Target, a DUF1735 domain-containing protein from Flavobacteriales: MDMTKRLLFALCLVSLWTACNEPDPISRCVIDRVEVLDINPDYFEDTVDEGLPDLFVELRNAETQEVVFASDVAQEAQVPVNLDFVAVNIEIEDFQTAYEFTVFDDDIATTQDFIALQLPFKVDDHVDVERPYVDITDGLTTIRVHLIWY

Starting design, a 68-residue minibinder: GLKLFKFQVTMLKDGKVINLGSVEAEVEEEEAVDVAIAIAKELKSKGYKNLSVSILFENKLTKKVRER

In silico complex, binder last:
Amino acid sequence: MDMTKRLLFALCLVSLWTACNEPDPISRCVIDRVEVLDINPDYFEDTVDEGLPDLFVELRNAETQEVVFASDVAQEAQVPVNLDFVAVNIEIEDFQTAYEFTVFDDDIATTQDFIALQLPFKVDDHVDVERPYVDITDGLTTIRVHLIWY
Amino acid sequence: GLKLFKFQVTMLKDGKVINLGSVEAEVEEEEAVDVAIAIAKELKSKGYKNLSVSILFENKLTKKVRER
Repeated sequence: MDMTKRLLFALCLVSLWTACNEPDPISRCVIDRVEVLDINPDYFEDTVDEGLPDLFVELRNAETQEVVFASDVAQEAQVPVNLDFVAVNIEIEDFQTAYEFTVFDDDIATTQDFIALQLPFKVDDHVDVERPYVDITDGLTTIRVHLIWY
Repeated sequence: GLKLFKFQVTMLKDGKVINLGSVEAEVEEEEAVDVAIAIAKELKSKGYKNLSVSILFENKLTKKVRER
């Protein structure tokens, strides 16, 4: 006496049905926000305007140096501070593209002071464990890049 | 001495970075910022707003100028 063919067939259909509902693979990464945790103290000057810096960041393609995204300016920022990319979503689908962050002090004068250059970021380095954030540092300036995986 | 700089021009509109193009020029290193300011002011006079000029040497960012 074996199990009826109908019961075995039903169990096979349920198994096939459940196997077809596997979750989709990770296909894109969103930069939710960038938090500046610490800044190079040498960028504070002892002039009459020795107030807090006005911080912003840019994301550049590391090979072409083209600016891809820029944050809003955090006026008179005390670290740690969040920098938002209001009105745009930073969505990365090519995980092999090398990027760089640059941290600026938004000076009232025409020229912008660099607080940190060439803070490297590549999504492929972080996808295997789906890191919720990544800290990137040059030893004096540290940013925390908050990530959402889809 | 003269150095070959690349002046990359962007504007910020509605939260988006728009690349307007770039130019190369051989100038003295101390003149590069003045060239970038001149480019930004010329474009501002034509109605472009929220301009930035990135000054590149040997494909590395050396200075950035914002025209407000």

The site spans several target strands and their loops. The strands carry the oppositely charged Glu58 and Arg60, along with hydrophobic side chains such as Phe69, Phe104 and Phe114. One target loop runs from Ala62 to Val67, and another from Asp106 to Gln112. The binder meets this surface mainly through its four strands. All gains, losses and ties described here are computational estimates, and the structures too are computed rather than measured.

## Trial 1: Lys60

Problem: How does p.Lys60Arg, in the binder's fourth strand, compare with the starting design?

Solution: It scores about the same. The lysine only grazes target Gln118, while arginine keeps the positive charge and forms a hydrogen bond to it. An added hydrogen bond is evidently no guarantee of a gain, and the starting design remains the running best.

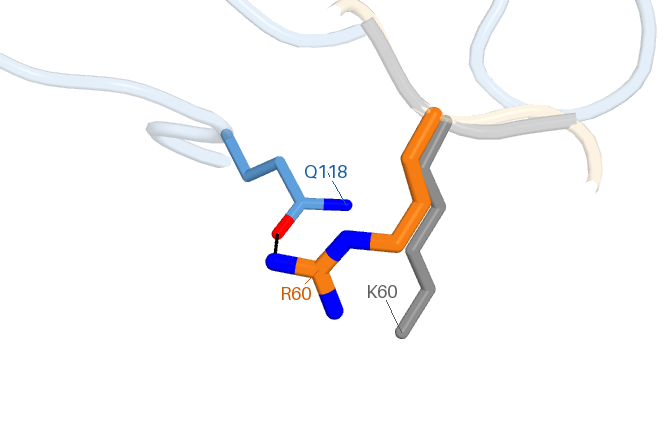
Binder mutation p.Lys60Arg, with the old side chain in gray, the new one in orange and target Gln118 in blue. The close-ups each come from a single predicted structure, whose polar contacts are dashed; the description keeps to bonds found in a majority of the models.

## Trial 2: Ser54

Problem: What does p.Ser54Asp do in the binder's third strand?

Solution: The variant is predicted to bind better and becomes the running best. Serine's hydrogen bond to target Arg60 gives way to a salt bridge. That charge pairing probably outweighs both the nearness of the acidic target Glu58 and the loss of binder Gln8's hydrogen bond to the same arginine. Gln8 also gains packing against target Glu66.

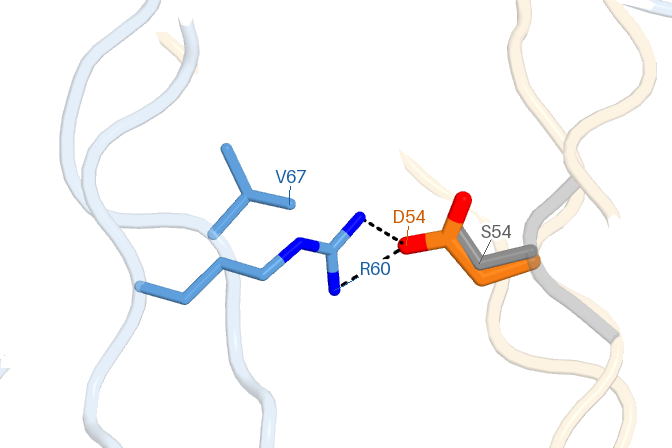
Mutation p.Ser54Asp with target Arg60 and Val67.

## Trial 3: Lys64

Problem: What follows from p.Lys64His in the binder's fourth strand?

Solution: The design scores far below the running best. Binder Lys64 forms a salt bridge with target Glu58, despite target Arg60 nearby, lies against target Phe104 and Gln112, and pairs its backbone with that of Gln112. The variant cannot be placed reliably. Histidine, shorter and mostly uncharged, probably cannot supply lysine's reach and charge.

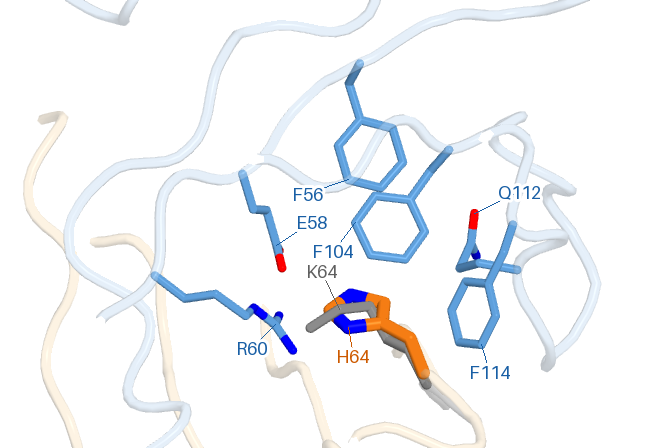
Mutation p.Lys64His among target Glu58, Arg60, Phe104 and Gln112.

## Trial 4: Lys63

Problem: How does p.Lys63Arg fare, one place earlier on that strand?

Solution: By the model, it is about as likely to bind as the running best, which stays unchanged. Either side chain only brushes target Phe114, so this conservative swap has little contact to alter.

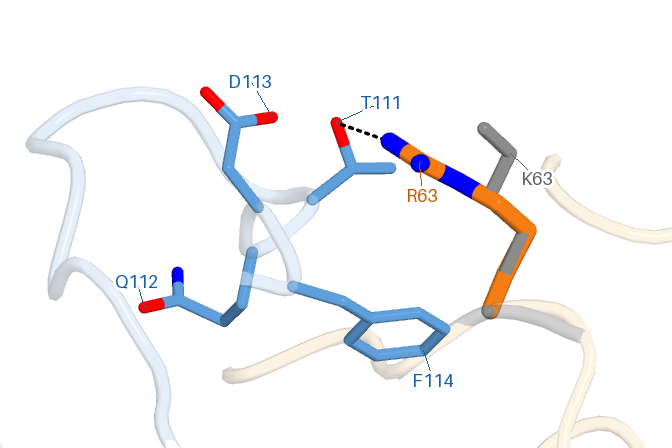
Mutation p.Lys63Arg beside target Thr111, Gln112, Asp113 and Phe114.

## Trial 5: Lys64

Problem: What happens when p.Lys64Glu reverses a charge on the binder's fourth strand?

Solution: Predicted binding is far worse, and no dependable arrangement of the complex emerges. The lysine pairs with target Glu58, so a likely cause is that glutamate turns this attraction into repulsion.

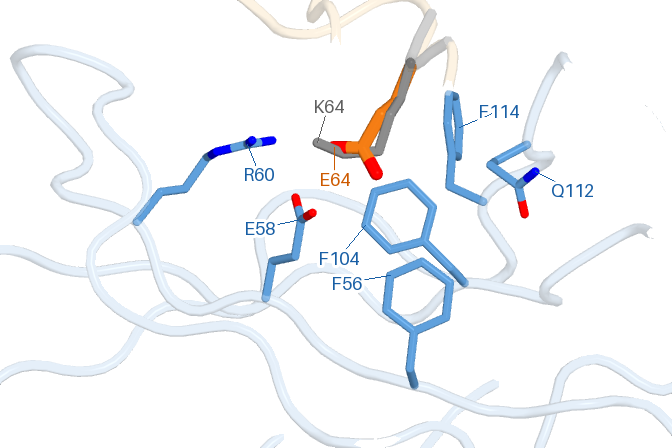
Mutation p.Lys64Glu with target Glu58, Arg60, Phe104 and Gln112.

## Trial 6: Leu61

Problem: What is the effect of p.Leu61Ala, also in the binder's fourth strand?

Solution: The variant is far less likely to bind, by the model. Leucine rests against target Arg60 and Phe114, whereas the alanine design has no well-defined position on the target. A lone methyl group is presumably too small to cover the surface that leucine buries.

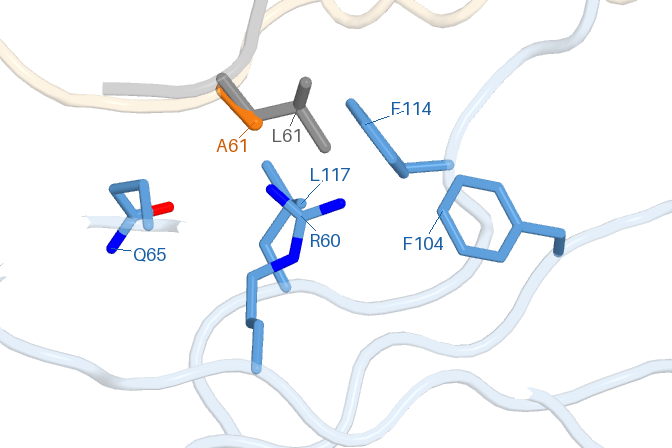
Mutation p.Leu61Ala among target Arg60, Phe104 and Phe114.

## Trial 7: Lys60

Problem: How does the binder respond to p.Lys60Leu in its fourth strand?

Solution: It scores below the running best. Both residues make only marginal contact with target Gln118, so the contacts do not explain the drop. Since arginine is tolerated here, the position may prefer a positive or water-compatible side chain.

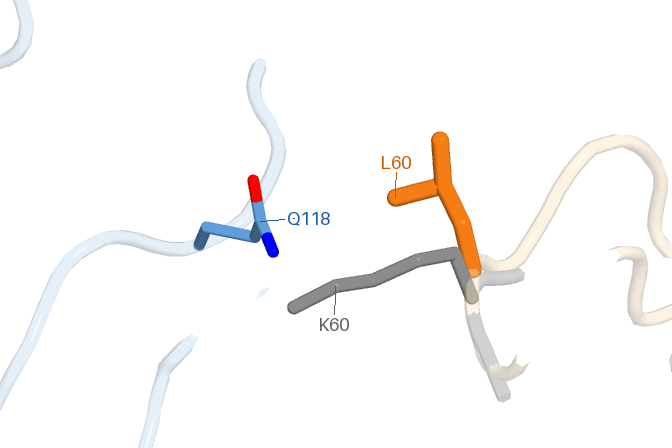
Mutation p.Lys60Leu near target Gln118.

## Trial 8: Thr10

Problem: What comes of p.Thr10His in the binder's first strand?

Solution: The design is more likely to bind, by the model, and the mutation is carried forward. Threonine has no consistent contact with the target, but histidine packs against target Val67. The larger ring plausibly spans a gap that threonine leaves open. Elsewhere, binder Leu61 loses its contact with target Arg60.

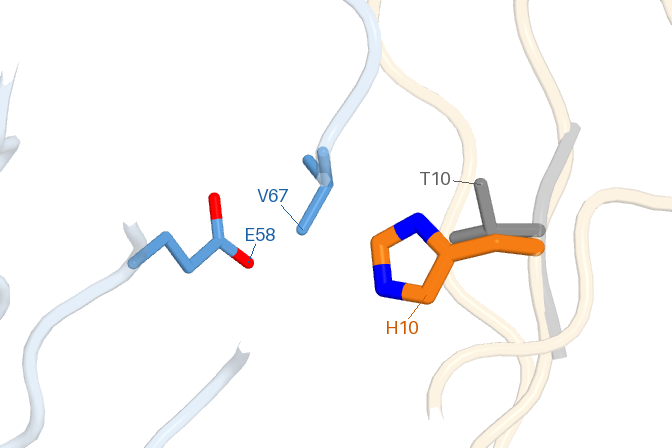
Mutation p.Thr10His with target Glu58 and Val67.

## Trial 9: Lys46, Lys60 and Arg66

Problem: How does p.Lys46Glu/p.Lys60Arg/p.Arg66Lys fare, across the binder's first helix and fourth strand?

Solution: It scores above the running best, and all three mutations are kept. Helix position 46 has no lasting target contact before or after, and the binder's new Arg60 only skims target Gln118. Binder Lys66 preserves arginine's salt bridge to target Asp106, backbone hydrogen bond to Thr110 and packing against Gln112. Binder Lys64 loses a contact with target Phe114. These contacts leave the gain unexplained, and no single mutation can take the credit.

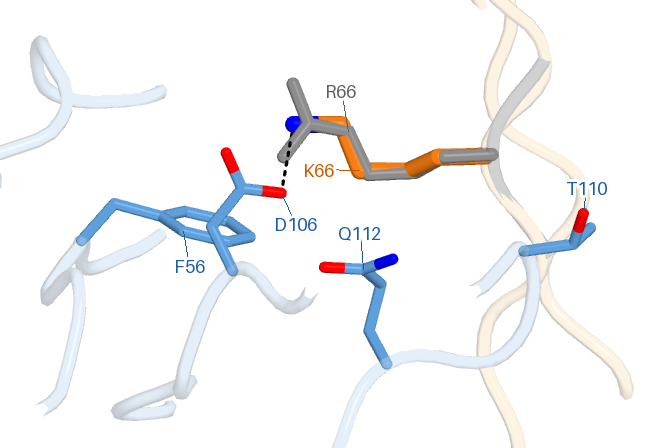
Mutation p.Arg66Lys with target Phe56, Asp106, Thr110 and Gln112.

## Trial 10: Asn19, Lys64 and Arg68

Problem: What results from p.Asn19Ser/p.Lys64Glu/p.Arg68Lys, in the binder's second strand, fourth strand and tail?

Solution: The combination is predicted to bind far worse. Binder Glu64 forms a salt bridge with target Arg60 but sits close to the like-charged Glu58, lysine's former partner. Binder Ser19 gives up faint contacts with target Glu66 and Val67. Binder Lys68 keeps the salt bridge to target Asp106 but lacks arginine's hydrogen bond to the Asp107 backbone. Other contacts go too, including the salt bridge from binder Lys66 to target Asp106. Given trial 5, the charge reversal is the leading suspect, though the others may contribute.

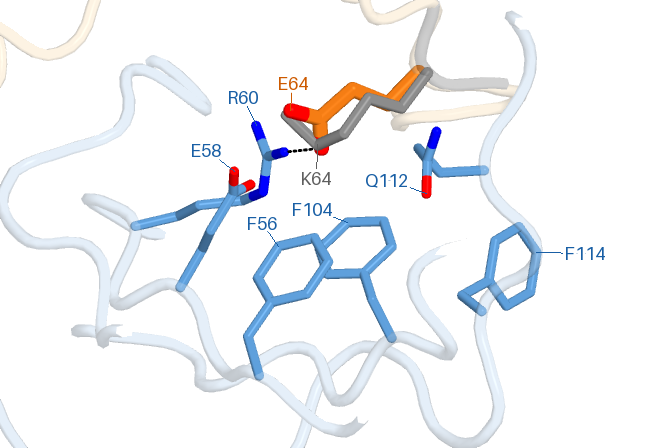
Mutation p.Lys64Glu beside target Glu58, Arg60, Phe104 and Gln112.

## Trial 11: Leu61

Problem: What happens when p.Leu61Phe puts an aromatic ring on the binder's fourth strand?

Solution: The variant scores below the running best, in which leucine lies against target Phe104 and Phe114. Phenylalanine keeps Phe104, reaches target Arg60 and Leu117, and makes a hydrogen bond from its backbone to target Gln65. However, it leaves Phe114, and binder Val65 comes off target Thr110. The bulkier ring may shift how the strand sits.

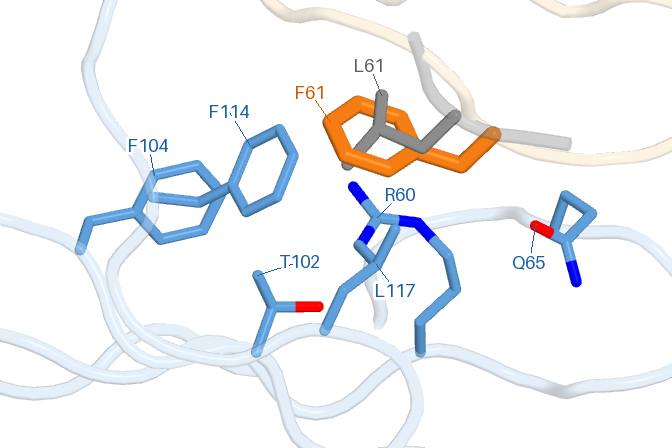
Mutation p.Leu61Phe among target Arg60, Gln65, Phe104, Phe114 and Leu117.

## Trial 12: Leu12, Val17 and Leu61

Problem: What does p.Leu12Val/p.Val17Ile/p.Leu61Val do in the binder's first, second and fourth strands?

Solution: By the model, this design is less likely to bind. Binder Val12 loses a light touch on target Ala70, while Ile17 covers target Val67, Val68 and Phe69 just as valine does. Binder Val61 keeps target Phe114 but trades Phe104 for target Arg60. The binder's own Arg60 gains a salt bridge to target Glu100 and packing against Gln118. Poorer filling at position 61 may outweigh those additions, but this trial cannot separate the mutations.

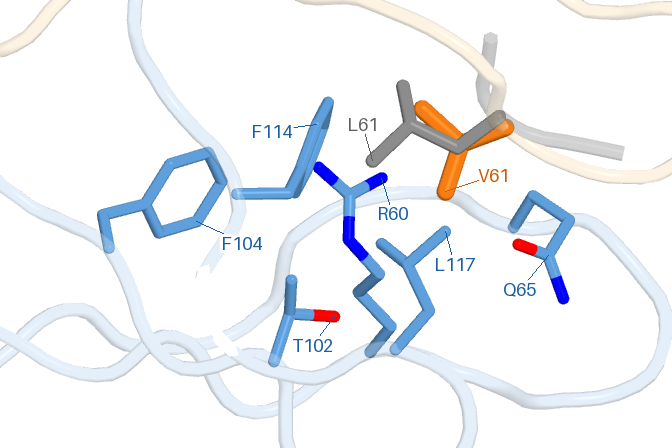
Mutation p.Leu61Val with target Arg60, Phe104 and Phe114.

## Trial 13: Leu56

Problem: How does p.Leu56Tyr, in the binder's third strand, compare with the running best?

Solution: It scores far below. Tyrosine retains leucine's packing against target Gln65 and adds hydrogen bonds to target Arg60 and the Gln65 backbone. Meanwhile, binder Gln8 and Asn59 lose their hydrogen bonds to the backbones of target Gln65 and Glu63, respectively, although Gln8 gains contact with Glu66. The large ring seems to make its own bonds at the expense of its neighbors' fit to this loop.

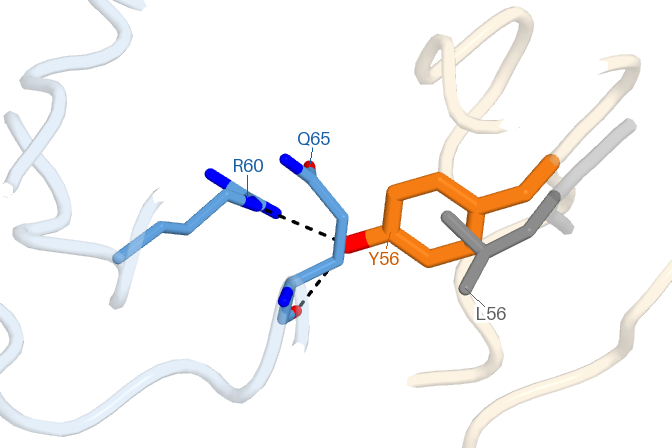
Mutation p.Leu56Tyr beside target Arg60 and Gln65.

## Trial 14: Leu61

Problem: What does the binder mutation p.Leu61Val do on its own?

Solution: The variant is predicted to bind worse. Valine leans on target Arg60 and its backbone bonds to target Gln65, but leucine's contacts with Phe104 and Phe114 are gone. The shorter side chain probably fits the aromatic pair less well, which could also account for trial 12.

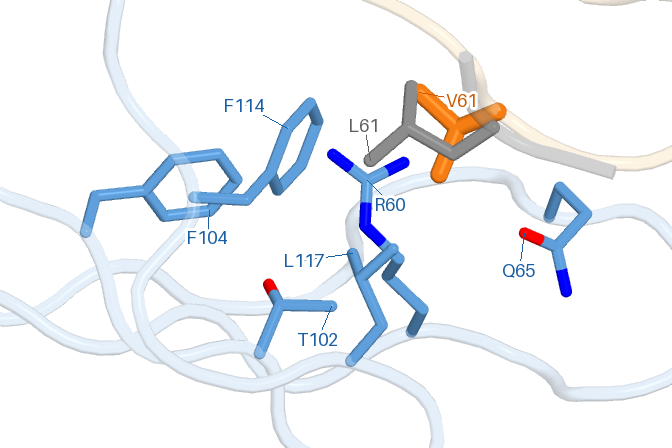
Mutation p.Leu61Val among target Arg60, Gln65, Phe104 and Phe114.

## Trial 15: Gln8

Problem: What is the effect of p.Gln8Trp in the binder's first strand?

Solution: The design is less likely to bind, by the model. Glutamine's hydrogen bond to the backbone of target Gln65 is replaced by packing against target Thr64 and Glu66, and binder Leu61 loses touch with target Phe104. Extra bulk appears to be a poor substitute for a well-placed polar contact.

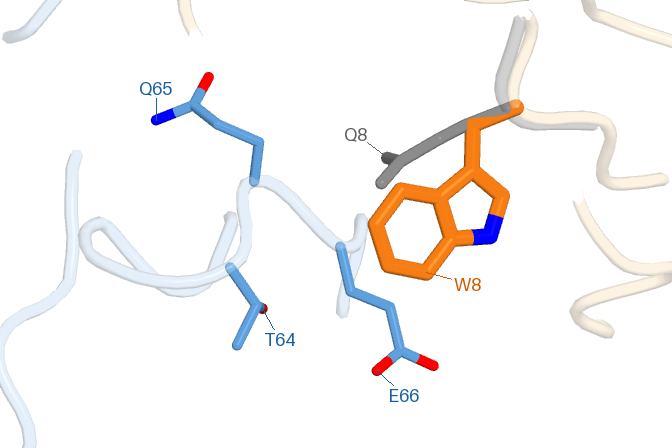
Mutation p.Gln8Trp with target Thr64, Gln65 and Glu66.

## Trial 16: Leu61

Problem: What happens when p.Leu61Glu adds a charge to the binder's fourth strand?

Solution: The variant scores far below the running best, and its placement on the target is uncertain. Leucine sits against target Phe104 and Phe114. A carboxylate there would probably pay heavily to shed its water and get little back from the rings.

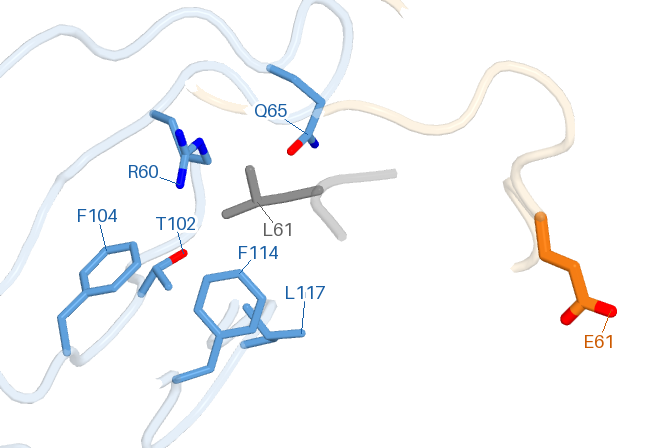
Mutation p.Leu61Glu, laid onto the earlier design's pose, with target Arg60, Phe104 and Phe114.

## Trial 17: Gln8, Leu12 and Leu61

Problem: What follows from p.Gln8Asp/p.Leu12Ile/p.Leu61Asn in the binder's first and fourth strands?

Solution: Predicted binding is far worse, with no trustworthy complex from which to read new contacts. In the running best, binder Gln8 bonds to the backbone of target Gln65, Leu12 grazes target Ala70, and Leu61 meets target Phe104 and Phe114. Harm from a polar residue at 61 would fit the other trials there, but its share is not isolated.

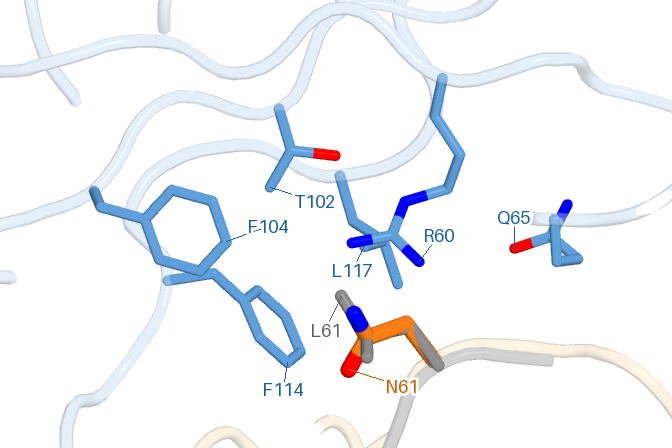
Mutation p.Leu61Asn near target Arg60, Phe104 and Phe114.

## Trial 18: Lys16, Ile55 and Phe57

Problem: What comes of p.Lys16Ile/p.Ile55Val/p.Phe57Tyr in the binder's second and third strands?

Solution: The design is predicted to bind better and becomes the running best. Like the lysine before it, binder Ile16 lies against target Val88, and it may be a better match for that hydrophobic partner. Binder positions 55 and 57 make no persistent target contact in either form, so any effect is presumably indirect. Binder Lys64 also regains its contact with target Phe114. The gain belongs to the set as a whole.

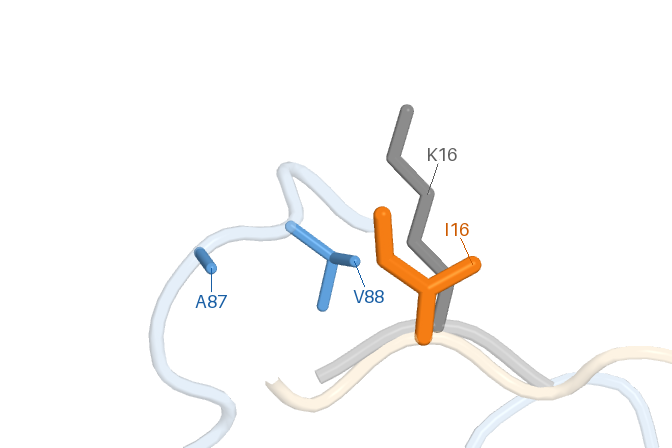
Mutation p.Lys16Ile beside target Ala87 and Val88.

## Trial 19: Leu56

Problem: How does p.Leu56Ile fare in the binder's third strand?

Solution: By the model, it is far less likely to bind. Leucine rests against target Gln65, but the isoleucine variant cannot be positioned with confidence, so its contacts offer no explanation. The two residues differ only in branching. Together with the tyrosine result, this suggests that the position is sensitive to shape.

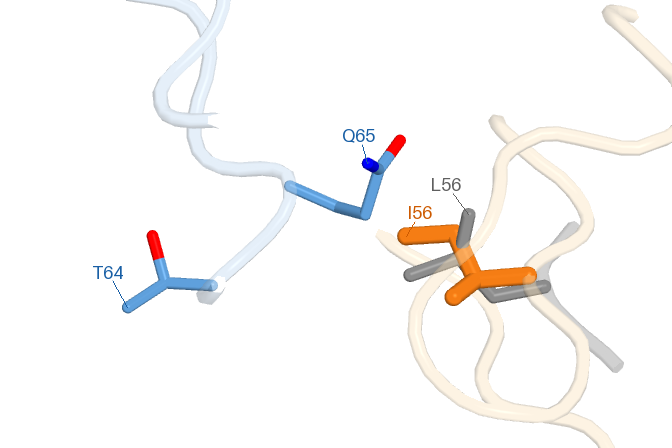
Mutation p.Leu56Ile with target Thr64 and Gln65.

## What the predictions favor

The overall best is the design from trial 18, which scores far above the start and has a confidently predicted interface. It carries p.Thr10His/p.Lys16Ile/p.Lys46Glu/p.Ser54Asp/p.Ile55Val/p.Phe57Tyr/p.Lys60Arg/p.Arg66Lys.

Its sequence: GLKLFKFQVHMLKDGIVINLGSVEAEVEEEEAVDVAIAIAKELKSEGYKNLSVDVLYENRLTKKVKER

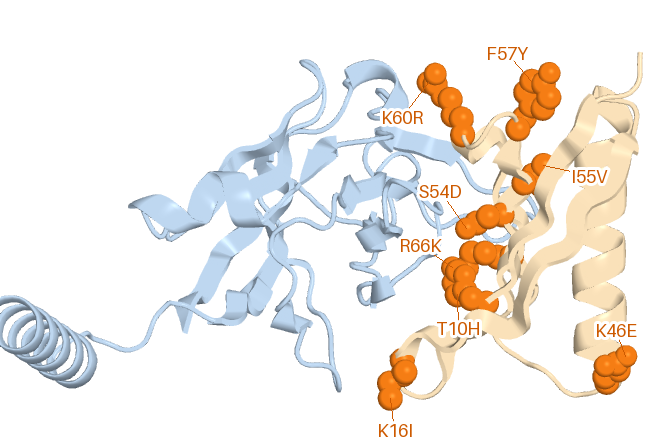
The whole final complex, with the target in pale blue, the binder in pale orange and the side chains that differ from the start as orange spheres.

The predictions favor keeping three binder residues as they are. Leu61 supplies a medium-sized hydrophobic side chain for target Phe104 and Phe114. Lys64 supplies length and a positive charge for target Glu58, and Leu56 fits against target Gln65. Two additions help individually: aspartate at binder position 54, opposite target Arg60, and histidine at position 10, against target Val67.

Around these, the best design holds the backbone of one target loop through binder Gln8 and Asn59, and presents the hydrophobic Ile16 and Val17 to target Val88 and the Val67 to Phe69 stretch. Its fourth strand pairs with the backbones of target Thr110 and Gln112, while binder Lys66 and Arg68 meet target Asp106 with positive charge. Of these supporting side chains, only Gln8 is tested alone.

The predictions disfavor histidine or an acid at binder position 64, a smaller, aromatic or acidic residue at 61, tyrosine or even isoleucine at 56, tryptophan at 8 and leucine at 60. They favor matching the target's charges and filling open space while preserving the packing at its phenylalanines and the hydrogen bonds to its backbone.